The target was a four helix bundle protein from Prevotellaceae.

Target sequence: MNEITDDILKGASNNKKKVVKTTAQLPIFRDSSNLLFLLMKRMYHVPGKMVRTIDTAIHHADEIATAIAMANEFRGEERAYYLSVAIANIHVLNNMLSSFQIIGVASKKGRADGHLGDGGTKTPCGFSKGEVKDMKKLTLRILAQAIGWRDSVSRQGQAAQRKEGEV

Starting minibinder sequence: MRAKLFKKVKRKRRKILKDYAEKFKEVDDSGDSSEDKIKKLFKELFEKLLDVFKKAAKKLKKA

Predicted complex (target, then binder):
Amino acid sequence: MNEITDDILKGASNNKKKVVKTTAQLPIFRDSSNLLFLLMKRMYHVPGKMVRTIDTAIHHADEIATAIAMANEFRGEERAYYLSVAIANIHVLNNMLSSFQIIGVASKKGRADGHLGDGGTKTPCGFSKGEVKDMKKLTLRILAQAIGWRDSVSRQGQAAQRKEGEV
Amino acid sequence: MRAKLFKKVKRKRRKILKDYAEKFKEVDDSGDSSEDKIKKLFKELFEKLLDVFKKAAKKLKKA
């Protein structure tokens, strides 16, 4: 699964040799794109009553990737703004993924799944418990990168103010 | 202007995502979910989504 998405992202980089630095080369953008694709890959197993919920999760994942791309094009306050937009969406998506795990275990539909086992139990949204756990790990990795990047932007802004005062 | 551009980018990307959700379903329904077919669809999706952003970024740099 990650191997397929990684190959796609590498191929996209090659297709953009003329673009020296690109959003596509950022690790955080690659991770957020992978998260989006993981959600997209499995939405075809979504029961009808869960379609809106999974569509909402996909939109949050897309907003994360979009906000990261916007942050890459700006500096200073604007960059920090878009990183904050990404972080807010990451928190929402992580909470949704946690709900998917709980619903799959506690819901009558999750318990009624004929393929149920603790490690292989699918959630009502069509993801296995293992898949949801992997998506949560990826979401938290993206979160750490976004927070670190926003902190770096803040330090650069403070450092620039100090340098102007010293110089 | 950034808020308007961000909203427009999200709207265009949303339409593309809906189109490709249907394409992924068609691949799964066919019973032939070969790695090559999935990789091709994701590559197309990634390029289209990125293209929306690249066009928007050009407008930002001109302004």
């Amino acid at each position: 699964m990650n191997e397929i998405t990684d190959d796609i992202l590498k191929g996209a980089s090659n297709n953009k040799k003329k673009v020296v630095k690109t959003t596509a080369q950022l690790p955080i953008f690659r991770d957020s794109s992978n998260l989006l694709f993981l959600l997209m890959k499995r939405m075809y197993h979504v029961p009808g009553k869960m379609v809106r919920t999974i569509d909402t999760a996909i939109h949050h994942a897309d907003e994360i990737a979009t906000a990261i791309a916007m942050a890459n094009e700006f500096r200073g306050e604007e960059r920090a703004y878009y990183l904050s937009v990404a972080i807010a969406n990451i928190h929402v998506l992580n909470n949704m993924l946690s709900s998917f795990q709980i619903i799959g275990v506690a819901s009558k539909k999750g318990r009624a799944d004929g393929h149920l086992g603790d490690g292989g139990t699918k959630t009502p949204c069509g993801f296995s418990k293992g898949e949801v756990k992997d998506m949560k790990k990826l979401t938290l990795r993206i979160l750490a990168q976004a927070i670190g990047w926003r902190d770096s932007v803040s330090r650069q802004g403070q450092a620039a103010q100090r340098k102007e005062g010293e110089v | 202007m950034r808020a308007k551009l961000f909203k427009k980018v999200k709207r265009k990307r949303r339409k593309i995502l809906k189109d490709y959700a249907e394409k992924f379903k068609e691949v799964d329904d066919s019973g032939d979910s070969s790695e090559d077919k999935i990789k091709k669809l994701f590559k197309e999706l990634f390029e289209k989504l990125l293209d929306v952003f690249k066009k928007a970024a050009k407008k930002l740099k001109k302004a």

All structures and binding outcomes described here came from computational prediction, and none was measured.

In silico, L49V lowered affinity sharply relative to the starting design, which served as the template, the best design so far. Leu49, in the binder's second helix, had only grazed target Leu36, and with valine the complex could not be modelled reliably. So light a contact did not explain the loss, although a shorter, β-branched side chain may have disturbed the binder's own packing.

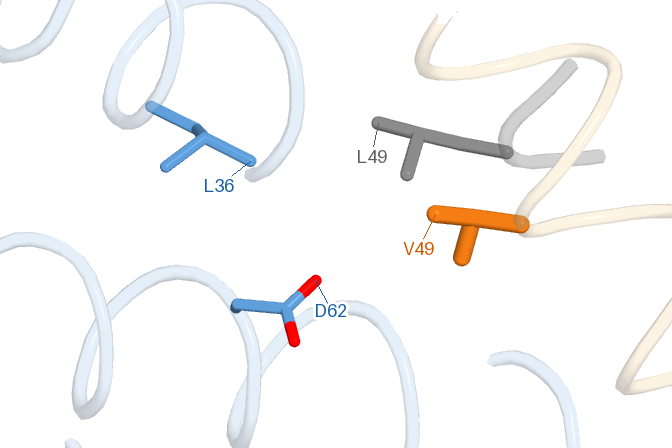
L49V near target Leu36 and Asp62, with the old side chain in gray, the new one in orange and target residues in blue. The close-ups each come from a single predicted structure, whose polar contacts are dashed; some don't hold up in repeat predictions, and the text doesn't count them.

In terms of predicted binding, F6A was a large step backward from the template. Phe6, in the binder's first helix, had rested against target Thr66, Ala67, Met70, Tyr82 and Val85, and the mutant had no dependable binding pose. Alanine's methyl group was probably far too small to cover this largely hydrophobic patch.

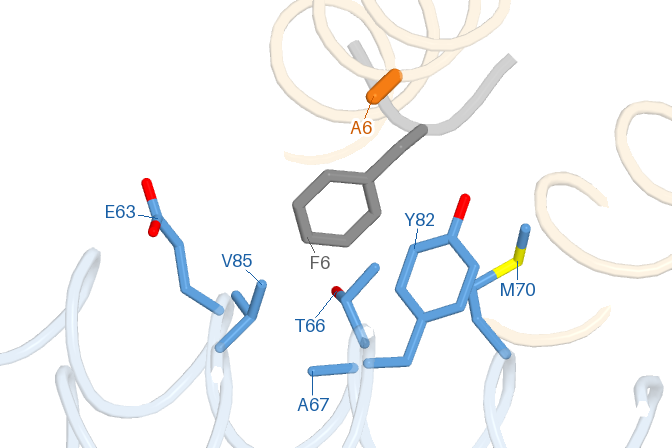
F6A with target Glu63, Thr66, Ala67, Met70, Tyr82 and Val85.

With L17E in place, the binder underperformed the template in the model. Glutamate at this first-helix position kept the leucine's contacts with target Leu36, Met40 and Asp62, but brought a negative charge close to that aspartate. Repulsion was the likely cost. Elsewhere, binder Arg14 exchanged its hydrogen bond to target His59 for a salt bridge with Asp55, and binder Phe24 lost contact with target Met40.

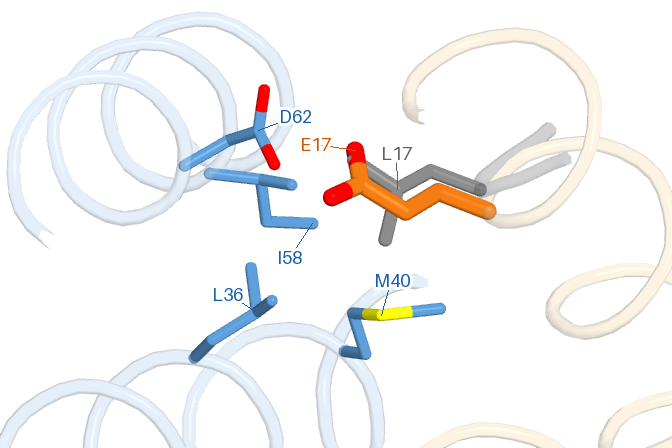
L17E with target Leu36, Met40, Ile58 and Asp62.

Mutant R14M, assessed against the target, showed a loss in computed affinity. Arg14, in the binder's first helix, had both leaned on target His59 and hydrogen-bonded to it. Methionine still lay against His59 and also touched target Asp62, but the hydrogen bond was gone. The added nonpolar contact apparently could not replace a polar one beside these residues.

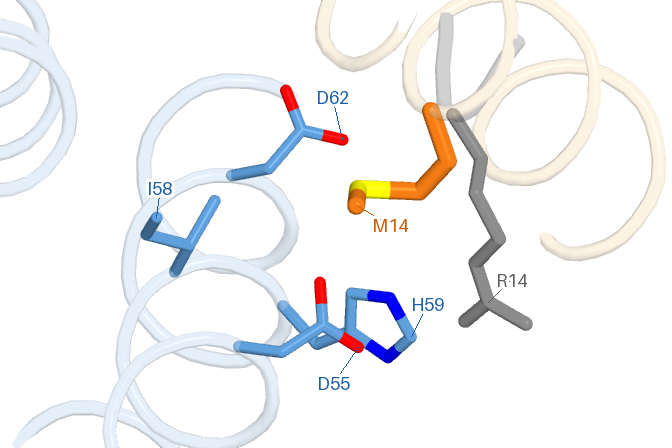
R14M with target Asp55, Ile58, His59 and Asp62.

L45Y was predicted to weaken binding severely. Leu45, in the binder's second helix, had packed against target Phe37, whereas the tyrosine mutant found no convincing placement. Aromatic rings often pair well, but this one may have been too bulky for the space, or its hydroxyl poorly suited to the hydrophobic surroundings.

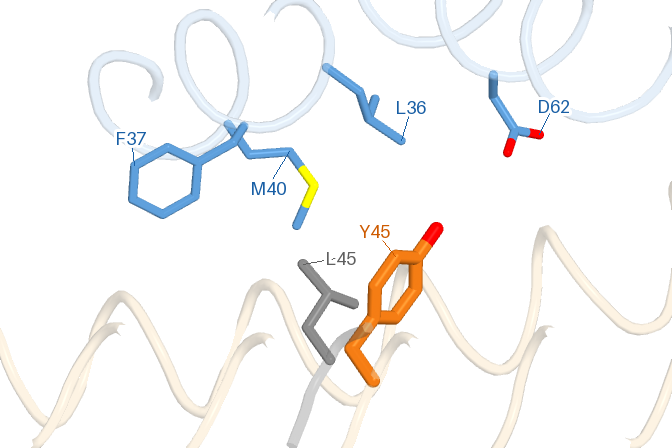
L45Y with target Leu36, Phe37, Met40 and Asp62.

For modelled binding, V9A was a step down from the template. Val9, in the binder's first helix, had just brushed target Thr66, and the alanine mutant's position on the target was uncertain. That faint contact said little about the cause, though valine's extra bulk may have helped to seat the helix.

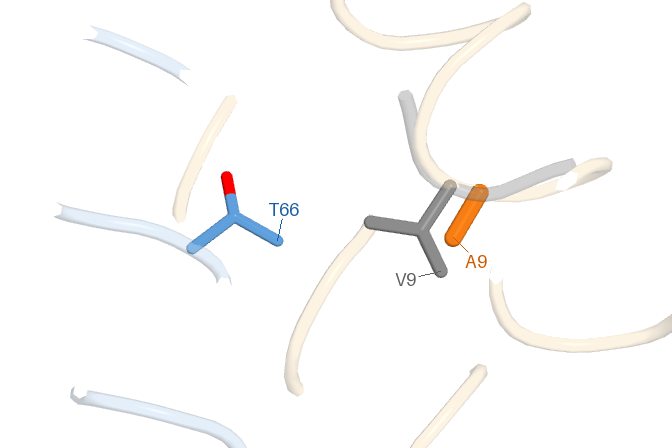
V9A beside target Thr66.

Carrying A56Q, the binder was predicted to outperform the template, and this mutant became the new template. Neither alanine nor glutamine at this second-helix position touched the target consistently. New contacts appeared on the first helix instead, between binder Leu5 and target Met70 and between binder Lys10 and target Thr66. Any benefit therefore seemed indirect, and the contacts did not reveal how it arose.

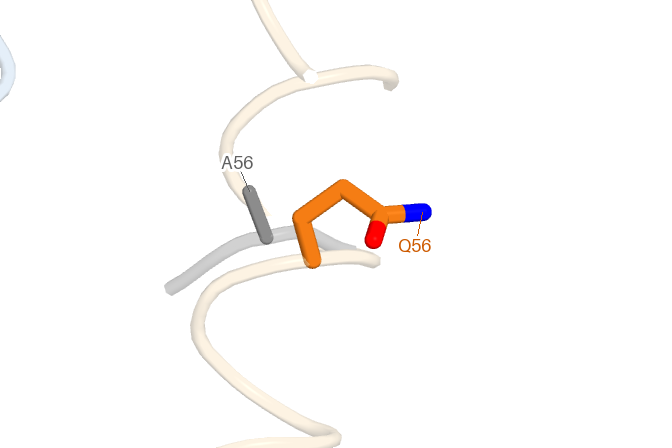
A56Q, with no target residue close enough to be drawn.

The double mutant I38L/F42Q lost predicted affinity. Both positions lay in the binder's second helix, and residue 38 barely reached target Phe37 before or after. Phe42 had packed against target Phe37 and Lys41, while glutamine kept Phe37, gave up Lys41 and hydrogen-bonded to target Asn34. The binder also shifted: its Phe24 moved onto target Phe37 and Lys41, but its Phe6 left target Thr66 and Ala67, and its Leu5 left Met70. The loss could not be assigned to either mutation alone.

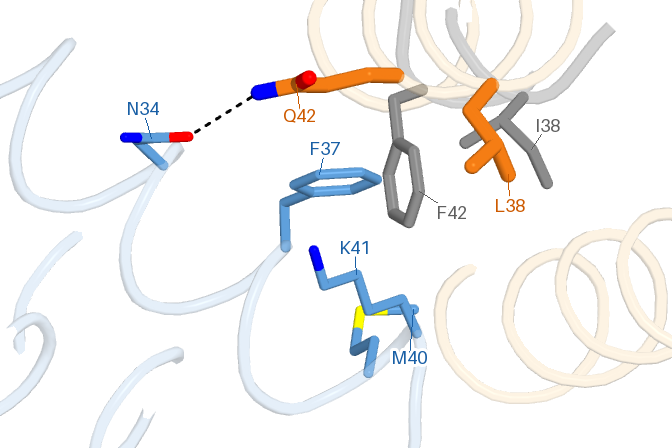
F42Q and I38L with target Asn34, Phe37, Met40 and Lys41.

In silico, K25R left affinity about where it was, and the template was kept. Lys25, in the binder's first helix, had lain against target Tyr44, and arginine did the same. Both side chains are long and positively charged, so they presumably offered the ring much the same surface.

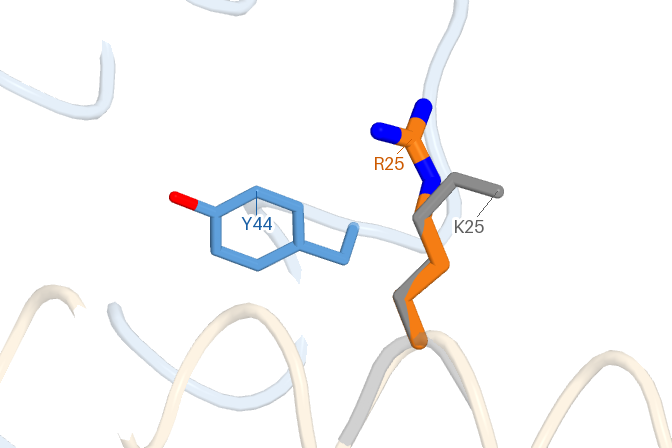
K25R beside target Tyr44, with the old binder laid onto the new pose.

In terms of computed binding, F42N was a major setback. The contacts of binder Phe42 with target Phe37 and Lys41 gave way to a complex with no trustworthy pose. Asparagine is short as well as polar, and it may have lacked the reach either to cover the target's ring or to engage its lysine.

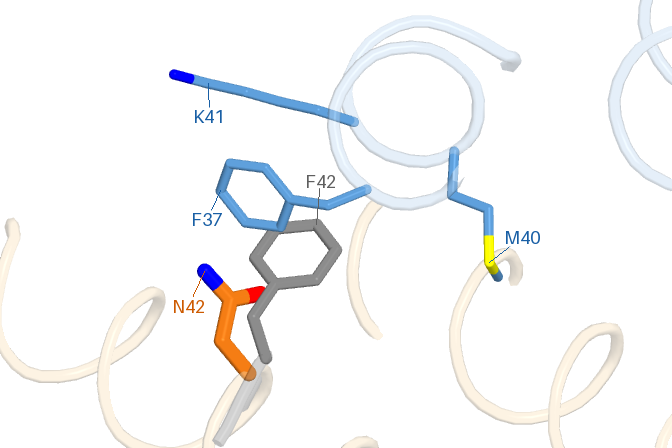
F42N with target Phe37, Met40 and Lys41, the mutant laid onto the earlier design's pose.

With V9A introduced into the template that now carried Gln56, the binder fell short of that template in the prediction. Here binder Val9 had packed against target Thr66, and alanine made no lasting contact. The pose moved, separating binder Phe6 from target Thr66, Leu5 from target Met70 and Arg2 from target Phe74, while new contacts formed elsewhere, including binder Phe24 with target Tyr44. Similar outcomes in both backgrounds suggested that valine helped hold the start of the first helix in place.

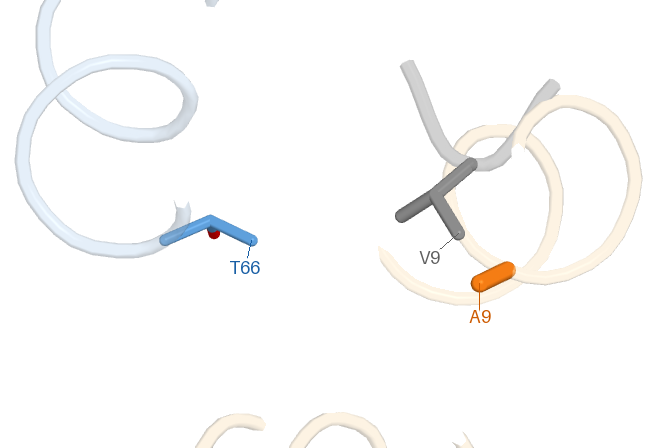
V9A in the Gln56 background, beside target Thr66.

Mutant L17F showed a steep drop in predicted affinity. Binder Leu17 had fitted against target Leu36, Met40 and Asp62, but no credible pose emerged with phenylalanine. A broad, rigid ring probably could not adapt to this site as a slimmer side chain could, and it offered no charge to complement the aspartate.

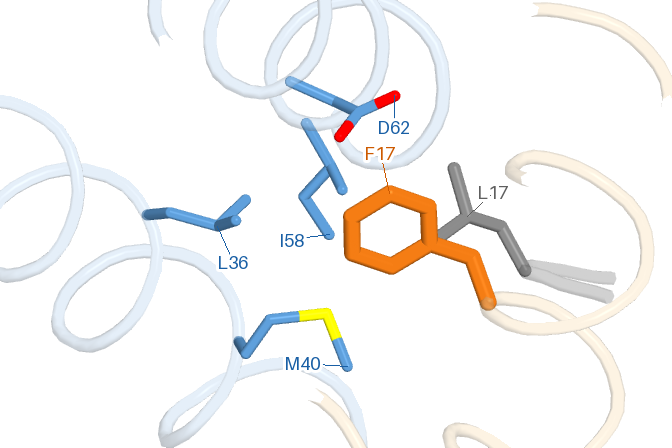
L17F with target Leu36, Met40, Ile58 and Asp62.

Together, R13N and L49I were predicted to reduce affinity greatly. Arg13, in the binder's first helix, had packed against target Asp62, formed a salt bridge with it and hydrogen-bonded to target Thr66. Binder Leu49 had only skimmed target Leu36 and Asp62. The mutant could not be placed with any certainty. Either mutation might have been responsible, since asparagine removed charge and reach, and isoleucine introduced β-branching as valine had in L49V.

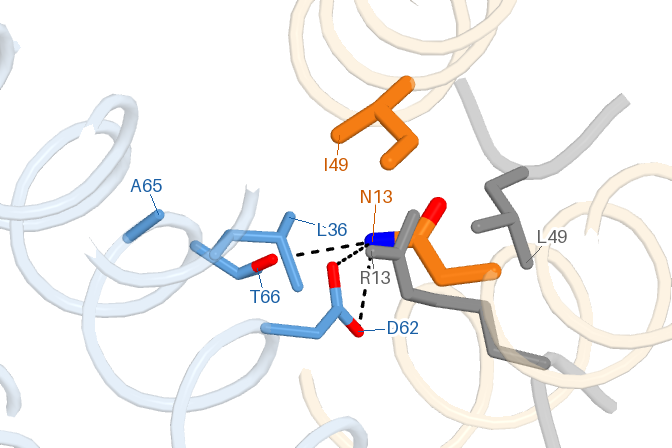
R13N and L49I with target Leu36, Asp62, Ala65 and Thr66.

For predicted binding, F6I with L50H was a long step backward. Binder Phe6 had spanned target Glu63, Thr66, Ala67, Met70, Tyr82 and Val85, of which isoleucine retained only Met70 and Tyr82. Leu50, in the binder's second helix, had nestled against target Thr23, Ala24 and Phe29, whereas histidine scarcely touched Ala24. Binder Leu5 and Val9 also lost their contacts, and gains elsewhere evidently did not compensate. Both mutations thinned the hydrophobic packing, so their effects could not be separated.

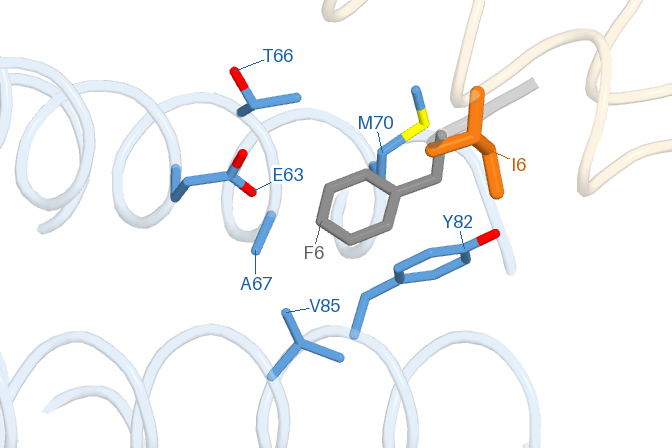
F6I with target Glu63, Thr66, Ala67, Met70, Tyr82 and Val85.

With L17R and F42E in place, the binder surpassed the template in modelled binding, and both mutations were carried forward. Binder Arg17 kept the leucine's contacts with target Leu36, Met40 and Asp62, added Ile58 and formed a salt bridge with Asp62. Binder Glu42 stayed against target Phe37 and formed a salt bridge with Lys41. Each side chain thus used its hydrocarbon stem for packing and its tip to meet an opposite charge. This offered a plausible reason why they fared differently from the earlier substitutions at these positions, though neither was tested alone.

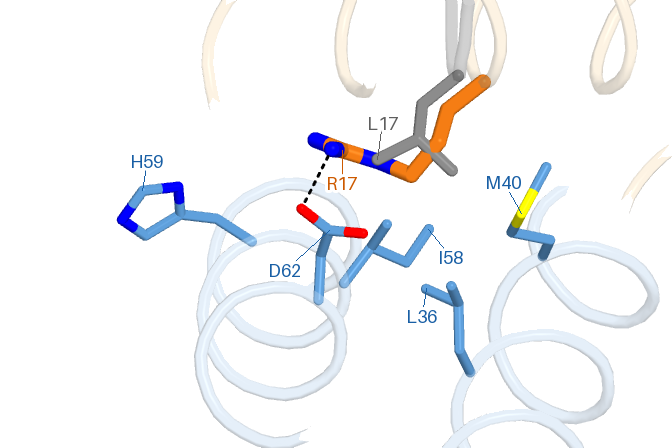
L17R with target Leu36, Met40, Ile58, His59 and Asp62.

Mutant F53R gained predicted affinity and took over as the template. Phe53, in the binder's second helix, had rested on target Ala69, Met70 and Glu73. Arginine lay along target Ala65, Thr66 and Ala69 instead, with a hydrogen bond to Thr66 and a salt bridge to Asp62. Binder Gln56 now touched target Met70, and binder Arg13 gained a salt bridge with target Glu63 as Lys10 lost its own. Reaching the acidic patch from the second helix apparently outweighed the loss of the ring.

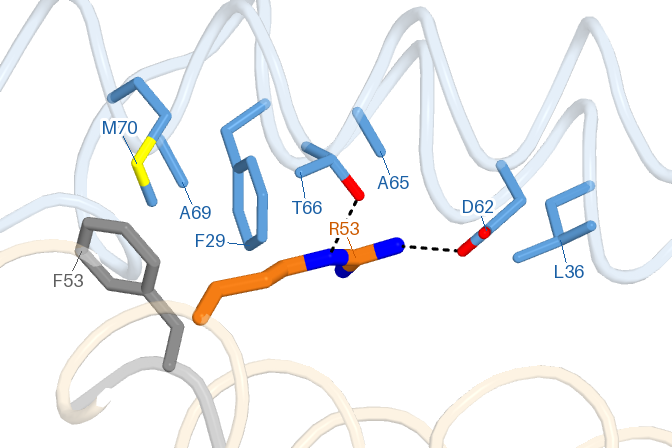
F53R with target Phe29, Leu36, Asp62, Ala65, Thr66, Ala69 and Met70.

In silico, K54L made no appreciable difference to affinity and was not retained. Lys54, in the binder's second helix, had made only glancing contact with target Glu73, and leucine packed against it more fully. A nonpolar side chain probably had little to gain beside this charged residue.

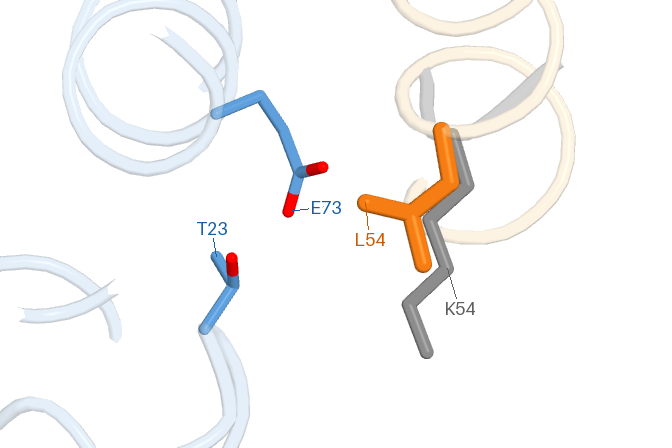
K54L with target Thr23 and Glu73.

In terms of predicted binding, R13Y was a large step back from the template. Tyrosine still packed against target Asp62 and Thr66, but it lost the arginine's salt bridges with Asp62 and Glu63 and its hydrogen bond to Thr66. Binder Lys10 regained its salt bridge with target Glu63, while binder Asp28 parted from target His45. The outcome suggested that filling the space at position 13 was not enough without the charged tip.

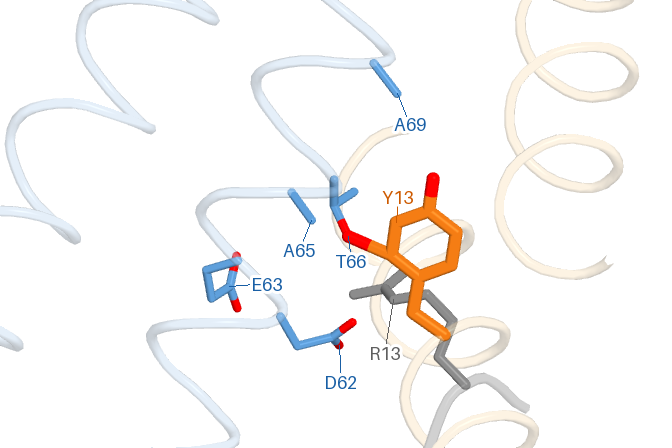
R13Y with target Asp62, Glu63, Ala65, Thr66 and Ala69.

The best design overall combined A56Q, L17R, F42E and F53R. It was predicted to bind far better than the starting design, and its interface was modelled with confidence.

Final minibinder sequence: MRAKLFKKVKRKRRKIRKDYAEKFKEVDDSGDSSEDKIKKLEKELFEKLLDVRKKQAKKLKKA

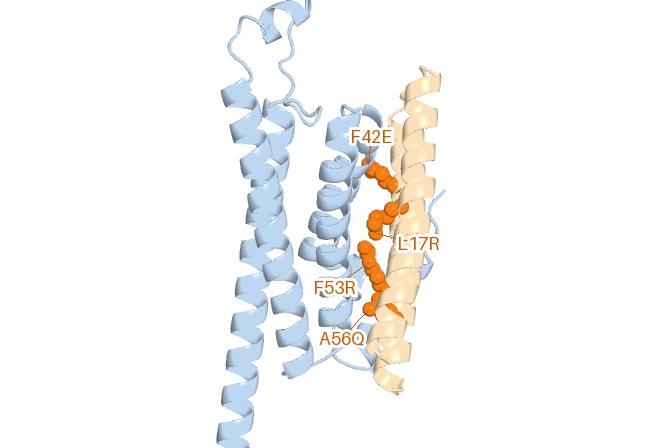
The final complex, with the target in pale blue, the binder in pale orange and the side chains that differ from the start as orange spheres.

For this target, the predictions favored long, positively charged side chains around Asp62. Binder Arg13, Arg17 and Arg53 all formed salt bridges with it, Arg13 also reached target Glu63, and Arg13 and Arg53 hydrogen-bonded to target Thr66. Other charge pairs joined binder Glu42 to target Lys41 and binder Lys61 to target Glu73.

The models also favored well-fitted hydrophobic residues beside these pairs. Binder Phe24, Leu45, Phe46 and Leu50 covered the surface formed by target Ala24, Phe29, Phe37 and Met40, while binder Ala57 and Leu60 met target Met70 and Phe74. At the binder's position 25, lysine and arginine served about equally against target Tyr44, and glutamine was preferred to alanine at 56. Binder Phe6, Val9, Arg14 and Leu49 were not among the final design's main contacts, but replacing each had lowered predicted affinity in earlier templates.

The changes to avoid, according to the predictions, were a negative charge next to target Asp62, aromatic rings at binder positions 13, 17 and 45, smaller side chains at 6 and 9, methionine at 14, a short polar residue at 42 and β-branching at 49.